# Nanobody substitutions against the bacterial nitrite reductase (NADH) small subunit

Target, the nitrite reductase (NADH) small subunit: MTEWQRVCELDALVPDRGAAALIGGHQVALFRLSDSGEVHAVDHLDPFSHANVMARGLVGSRKGTPTVASPMHKQSFDLLTGQCLDDPEVSLQVWPTRVSDGWVEVQVEARSGAA

Starting nanobody, numbered sequentially along the chain: QVQLQESGGGLVQAGGSLRLSCAASGRTFIPILMGWYRQAPGKEREFVATISRGGRTNYADSVKGRFTISRDNAKNTVYLQMNSLKPEDTAVYYCAAEVLFIEDGLAIIYVDELYWGQGTQVTVSS

The predicted pose of the binder on its target:
Amino acid sequence: MTEWQRVCELDALVPDRGAAALIGGHQVALFRLSDSGEVHAVDHLDPFSHANVMARGLVGSRKGTPTVASPMHKQSFDLLTGQCLDDPEVSLQVWPTRVSDGWVEVQVEARSGAA
Amino acid sequence: QVQLQESGGGLVQAGGSLRLSCAASGRTFIPILMGWYRQAPGKEREFVATISRGGRTNYADSVKGRFTISRDNAKNTVYLQMNSLKPEDTAVYYCAAEVLFIEDGLAIIYVDELYWGQGTQVTVSS
Repeated sequence: MTEWQRVCELDALVPDRGAAALIGGHQVALFRLSDSGEVHAVDHLDPFSHANVMARGLVGSRKGTPTVASPMHKQSFDLLTGQCLDDPEVSLQVWPTRVSDGWVEVQVEARSGAA
Repeated sequence: QVQLQESGGGLVQAGGSLRLSCAASGRTFIPILMGWYRQAPGKEREFVATISRGGRTNYADSVKGRFTISRDNAKNTVYLQMNSLKPEDTAVYYCAAEVLFIEDGLAIIYVDELYWGQGTQVTVSS
């Protein structure tokens, strides 16, 4: 079952720096963007290095699209779609986010099975 | 690694006042939401008040107008000013915090984890 999970206050996120959040069994990389004020949530797991490092990535922009570059292998990912800009067959999981009453909320998939 | 230490509890007559303090310590975390809960004997722990880093407050209906929560972010300390105390305010008062851990320069948030102090007894005599 999927529902909005309160994660942290918006003011807890430093603009253009990632933070990791452990939400319902997922390790999520959160990015608050200084340009748009939006918050984006992507998988913390780098699909190339298989390490949980994406929140340490460098936020950037490519043709107006916000991106994050992996700290391990420097591949860049579209923060809106999760697609790797350097390899179209690879992507990060992206989760919906919102800011509600000053709180960052994320909608993550429920883990299958009772755990 | 998260330590919350309450102080300021005690015995007071009905109508009196107390001020509770709770200091959060450690070099690997930053408190984001801080607050107070209380538990009377034989009852479930109940929410009293919270305050965000930005100063937004929330109060239980039973304490609105009598209790005031505040914080000093430089000292990682939260305060509860309790005025017009009633015998039904008698409880162990617990400080609570949601925190942002710092590991190798990375902020990490464990969702749904509150960190608790040891509690301080407040007794209001009639």

All structures and binding outcomes here were computed, and none came from an assay.

## Round 1: L33R, I109M, D112T

L33R, I109M and D112T likely made the binder much looser than its parent, the starting design. In the parent, CDR1 Leu33 rested on target Trp103, CDR3 Ile109 fitted against target Val7, Cys8 and Ala21, and CDR3 Asp112 hydrogen-bonded to target Gln5. The variant could not be placed reliably, and no single substitution could be blamed.

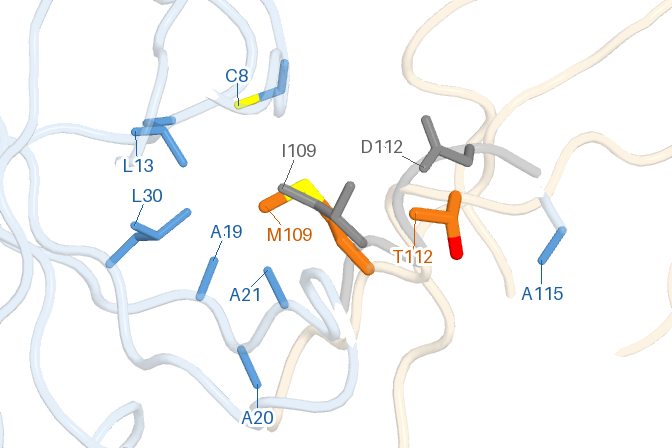
I109M and D112T near target Cys8, Ala20 and Ala21, with old side chains gray, new ones orange and target residues blue. In every panel, a dashed line is a polar contact in that particular model; the discussion ignores those that don't recur across predictions.

## Round 2: D104W

Once D104W was in the sequence, predicted affinity was lower. CDR3 Asp104 had hydrogen-bonded through its backbone to target Arg56. The variant gave no dependable pose, but a bulky indole may have disturbed the loop shape behind that bond.

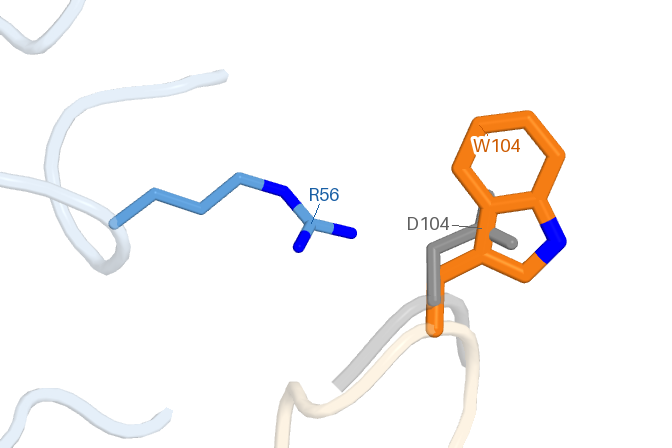
D104W beside target Arg56.

## Round 3: S52R, D104N

Due to S52R and D104N, the modelled interaction was severely undermined. CDR2 Ser52 had hydrogen-bonded to target Glu9, and binder Asp104 to target Arg56. Although arginine could complement glutamate, it may have been too long for serine's place; without a trustworthy complex, this remained a guess.

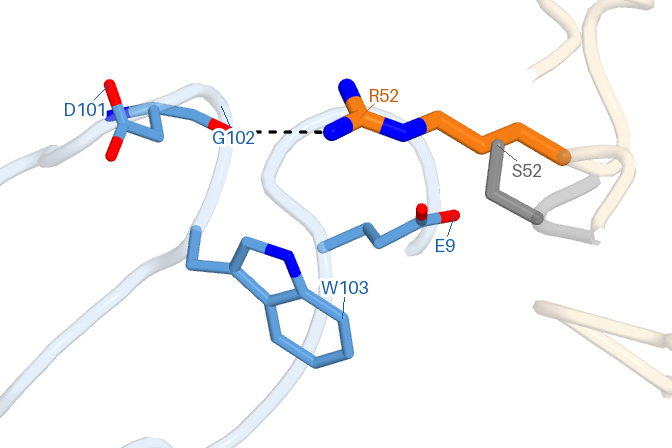
S52R with target Glu9, Asp101 and Trp103.

## Round 4: E98N, D104Y, L106M

E98N, D104Y and L106M were predicted to make a far looser binder. In the parent's CDR3, Glu98 formed a salt bridge with target Arg6, Asp104 bonded to target Arg56, and Leu106 lay against target Ala55 and Arg56. Neutral asparagine could not preserve a salt bridge, though the variant's contacts were unresolved.

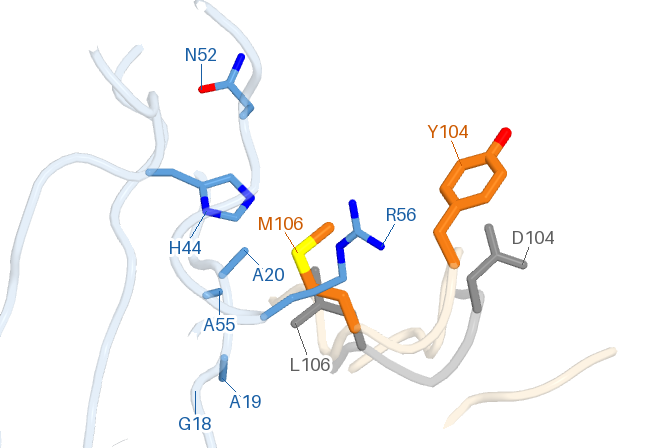
L106M and D104Y near target Ala55 and Arg56.

## Round 5: I32Y, I109M, V111Y

With I32Y, I109M and V111Y in place, computed affinity was much lower. CDR1 Ile32 had only grazed the target, whereas binder Ile109 and Val111 paired backbone to backbone with the target strand carrying Ala20 and Leu22. No convincing pose emerged. Reshaping these closely packed side chains may have forced the backbones apart.

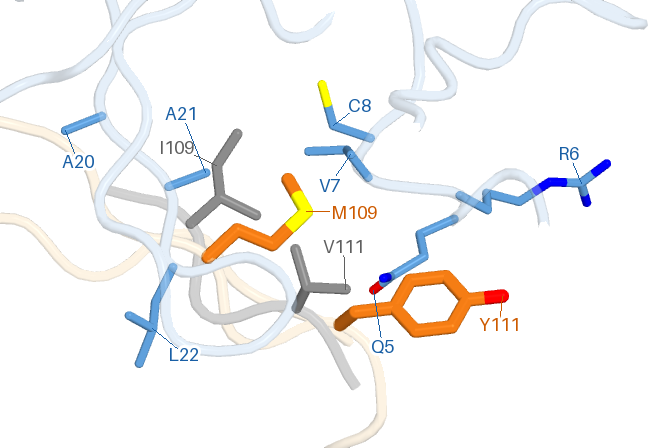
I109M and V111Y with target Val7, Cys8 and Leu22.

## Round 6: L100M, A107P

Due to L100M and A107P, the predicted interaction was reinforced, and this variant became the parent. In CDR3, Met100 settled against target Ala12, which leucine had hardly reached. Pro107 kept alanine's contact with target Ala19 and its backbone bond to target Ala20. Methionine's reach, proline's stiffening of the loop, or both may have helped.

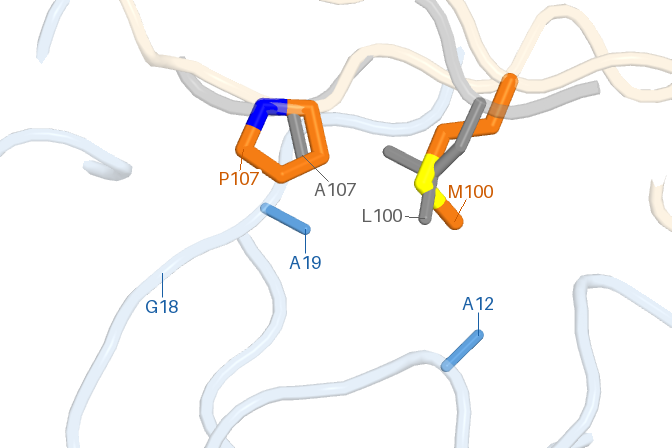
A107P and L100M with target Ala12, Gly18 and Ala19.

## Round 7: Y110W, V111I

Y110W and V111I likely made the binder far looser than the parent. Binder Tyr110 had leaned on target Leu22, and binder Val111 on target Val7, Leu22 and Ile23. Both substitutions added bulk along the paired strand, which suggested crowding, but no reliable structure was available to confirm it.

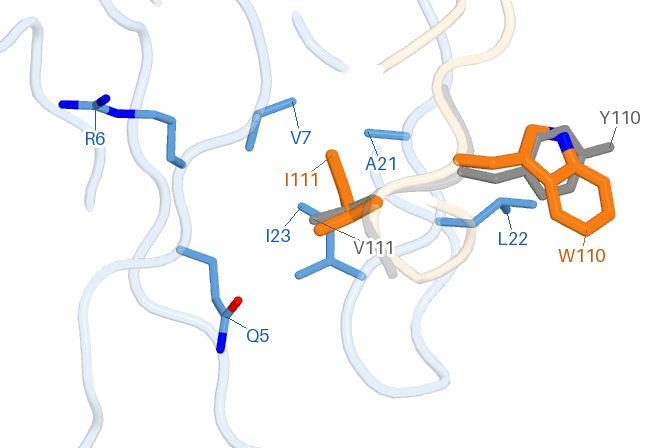
V111I and Y110W near target Val7, Leu22 and Ile23.

## Round 8: I32Y, D112V

Once I32Y and D112V were introduced, expected affinity fell sharply. In this parent, Ile32 touched target Trp103, while Asp112 had no stable partner. The variant's placement was uncertain. Tyrosine at 32 had now featured in two large losses and may have been too big, though it was never tested alone.

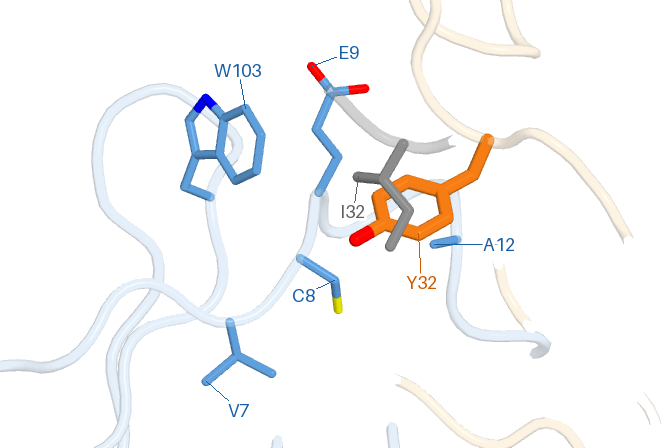
I32Y with target Cys8, Glu9, Ala12 and Trp103.

## Round 9: S52N, P107L

S52N and P107L undermined the modelled interaction. Binder Asn52 still bonded to target Glu9, and Leu107 kept proline's contacts with target Ala19 and Ala20. However, two CDR2 hydrogen bonds disappeared: binder Arg53's backbone to target Glu9, and binder Arg56 to the backbone of target Asp101. The larger asparagine may have shifted CDR2, although losing proline could also have mattered.

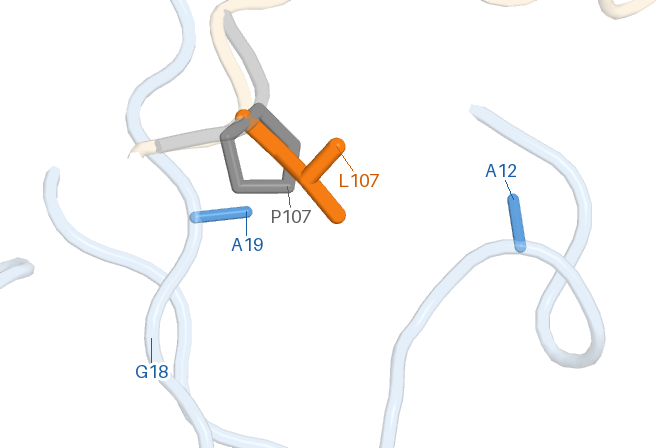
P107L beside target Ala12, Gly18 and Ala19.

## Round 10: E103Y, L106E, V111L

E103Y, L106E and V111L were predicted to loosen binding greatly. Binder Glu103 had bonded through its backbone to target Arg56, while binder Leu106 and Val111 supplied nonpolar packing. The new contacts could not be established, but a charge at 106 and extra length at 111 were plausible liabilities.

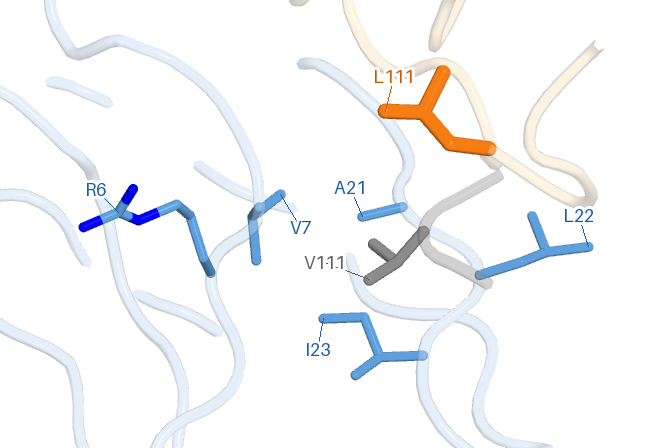
V111L laid onto the parent's pose, near target Val7, Leu22 and Ile23.

## Round 11: L33F, D104S, Y110V

With L33F, D104S and Y110V in the sequence, predicted affinity was about unchanged, and the parent was kept. Binder Phe33 still met target Trp103, and Ser104 retained the backbone bond to target Arg56, so that bond did not require an acidic side chain.

Binder Val110 scarcely reached target Leu22, and binder Arg53 lost its bond to target Glu9. Possibly in compensation, binder Ile108 picked up target Leu22, and binder Asp112 engaged target Ile23 and Gly24.

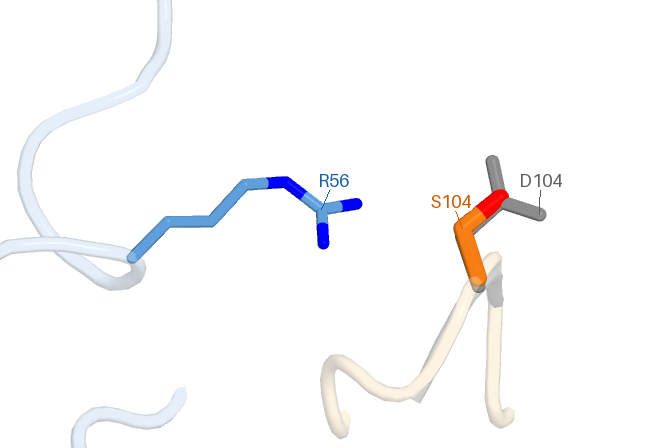
D104S beside target Arg56.

## Round 12: S52Y, L106T

Due to S52Y and L106T, the computed interaction was badly weakened, with no credible pose. Tyrosine may have overfilled binder Ser52's place beside target Glu9. The shorter, more polar threonine may also have covered target Ala55 and Arg56 less well than leucine.

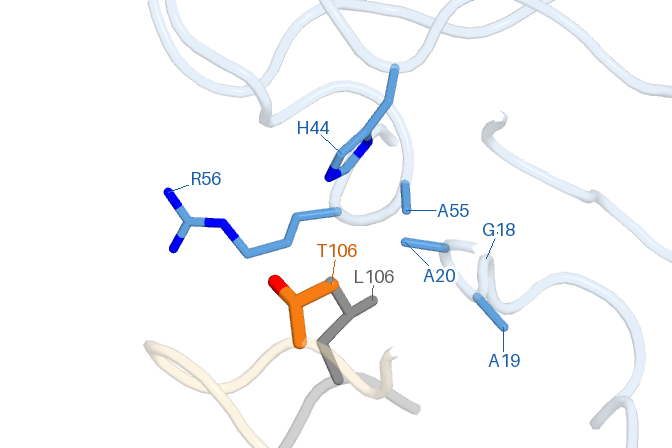
L106T with target His44, Ala55 and Arg56.

## Round 13: I32L, L33V, V111A

I32L, L33V and V111A likely made a tighter binder, and all three were carried forward. Binder Val33 stayed on target Trp103, while Leu32 left it and only brushed target Cys8 and Ala12. Binder Ala111 kept the backbone bond to target Leu22, but its packing narrowed to target Val7.

Next door, binder Asp112 gained contact with target Ile23 and hydrogen bonds to the backbones of target Gly24 and Gly25. A smaller residue at 111 may have let it approach.

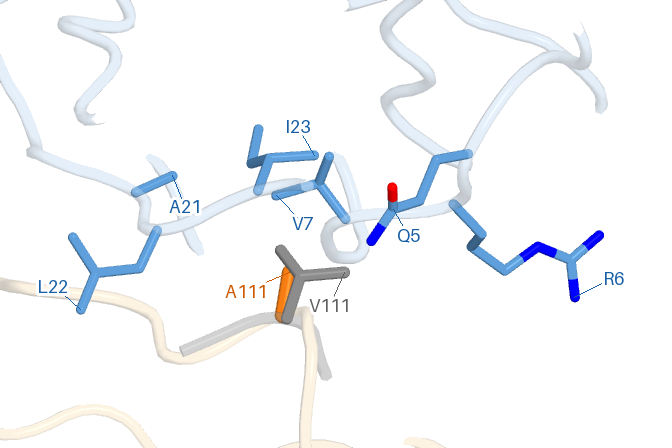
V111A near target Val7, Leu22 and Ile23.

## Round 14: L106Y, I108V, A111M

Once L106Y, I108V and A111M were present, modelled affinity was far lower. The parent's Leu106 had rested on target Ala55 and Arg56, its Ile108 on target Ala20, and its Ala111 on target Val7. Larger residues at 106 and 111 may not have fitted, but the variant's geometry was too uncertain to tell.

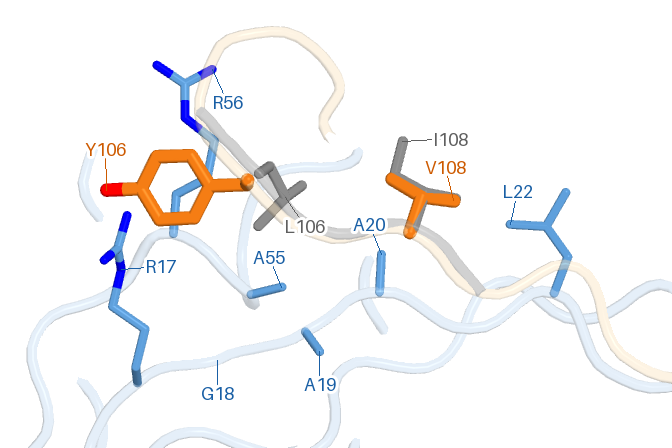
L106Y and I108V with target Ala20, Leu22, Ala55 and Arg56.

## Round 15: Y110R, A111V, D112G

Y110R, A111V and D112G reinforced the predicted interaction, giving a new parent. Binder Val111 regained target Leu22 and Ile23, and Arg110 replaced tyrosine against Leu22, presumably using its aliphatic stem. Gly112 gave up aspartate's contacts, while binder Ile108 and Ile109 lost their packing against target Ala20 and Ala21, respectively. Refilling the hydrophobic site at 111 may have outweighed these losses.

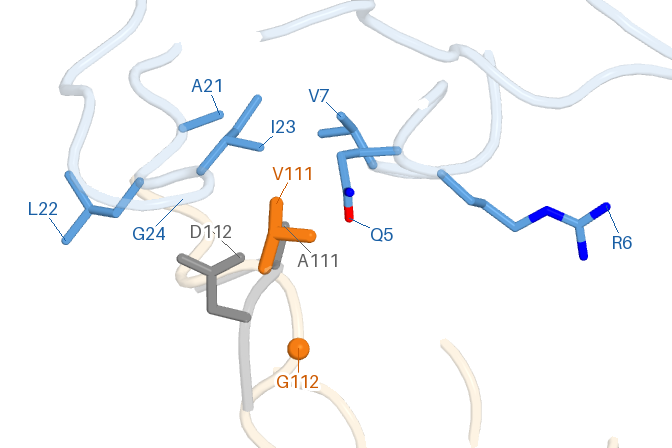
A111V and D112G near target Val7, Leu22, Ile23 and Gly24.

## Round 16: V33I

V33I likely made the binder neither tighter nor looser, and it was not retained. Both side chains lay against target Trp103, so the extra methylene apparently added little.

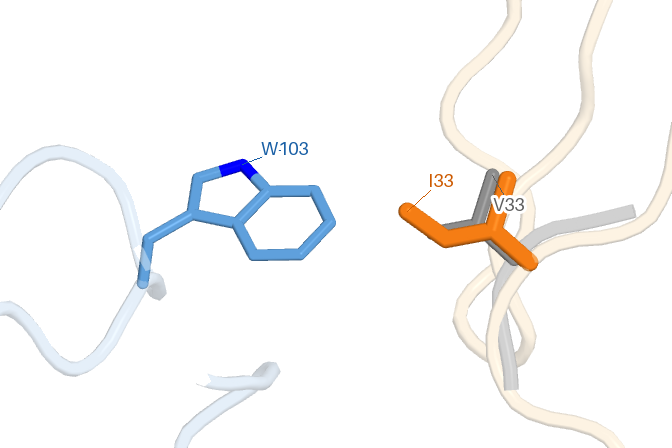
V33I beside target Trp103.

## Round 17: T28D

Once T28D was in the sequence, predicted affinity was higher, and the substitution was kept. Neither residue at this CDR1 position made a lasting target contact. Binder Arg56 newly packed against target Trp103, but the contacts did not explain how the substitution brought that about.

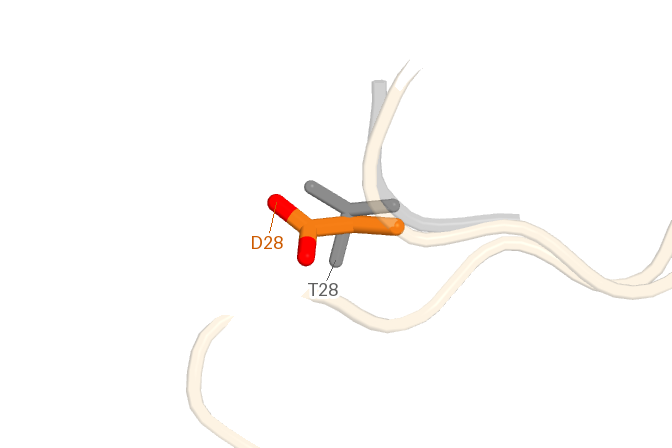
T28D, with no target residue close enough to draw.

## Round 18: R56E, I109L, V111D

Due to R56E, I109L and V111D, the modelled interaction was heavily undermined, leaving no reliable pose. Binder Arg56 had formed a salt bridge with target Glu9 and contacted target Asp101 and Trp103, so glutamate there probably faced repulsion. Binder Leu109 altered the branching that had fitted target Val7 and Cys8, and Asp111 put a charge where valine had met a hydrophobic patch. Any of these could have contributed.

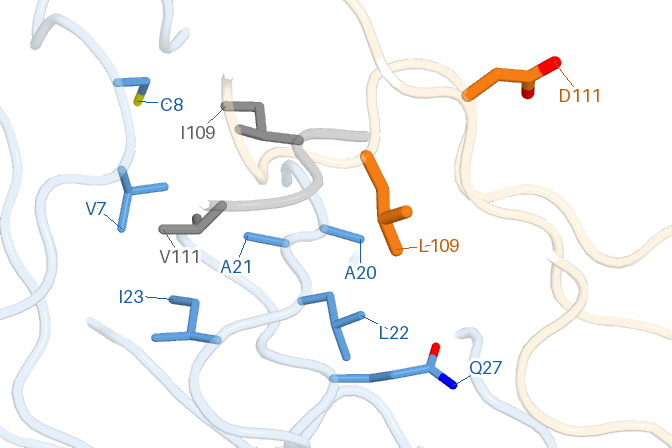
I109L and V111D with target Val7, Cys8, Leu22 and Ile23.

## Final design: T28D, I32L, L33V, L100M, A107P, Y110R, D112G

The best design came from round 17. It had a confidently modelled interface and was predicted to bind far better than the start.

Final sequence: QVQLQESGGGLVQAGGSLRLSCAASGRDFIPLVMGWYRQAPGKEREFVATISRGGRTNYADSVKGRFTISRDNAKNTVYLQMNSLKPEDTAVYYCAAEVMFIEDGLPIIRVGELYWGQGTQVTVSS

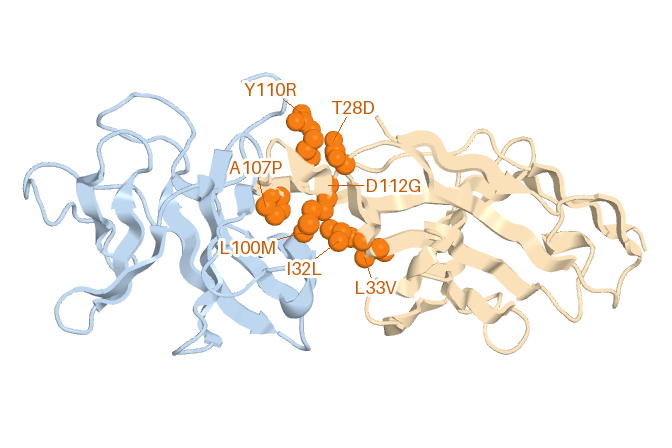
The final complex, with the target pale blue, the binder pale orange and side chains that differ from the start as orange spheres.

## What the predictions favored

The predictions favored a CDR3 whose Pro107, Ile109 and Val111 paired with the backbone of target Ala20 and Leu22 while covering nearby nonpolar residues. Binder position 111 suited valine or alanine; larger or charged residues appeared only in large losses. Binder Leu106 covered target Ala55 and Arg56, the backbones of binder 103 and 104 bonded to that arginine, and binder Met100 reached target Ala12.

Around target Glu9 and Trp103, the preferred binder residues were a small hydrogen-bonding Ser52, a positive Arg56 and a hydrophobic residue at 33. Positions 33, 110 and 112 allowed some variety, and Asp28 helped without direct contact.

The predictions argued against tryptophan at binder 104, tyrosine at 32, and replacing binder Ser52, Arg56, Leu106 or Ile109. Apart from D104W, these warnings, like the size limit at 111, rested on combined substitutions and remained inferences.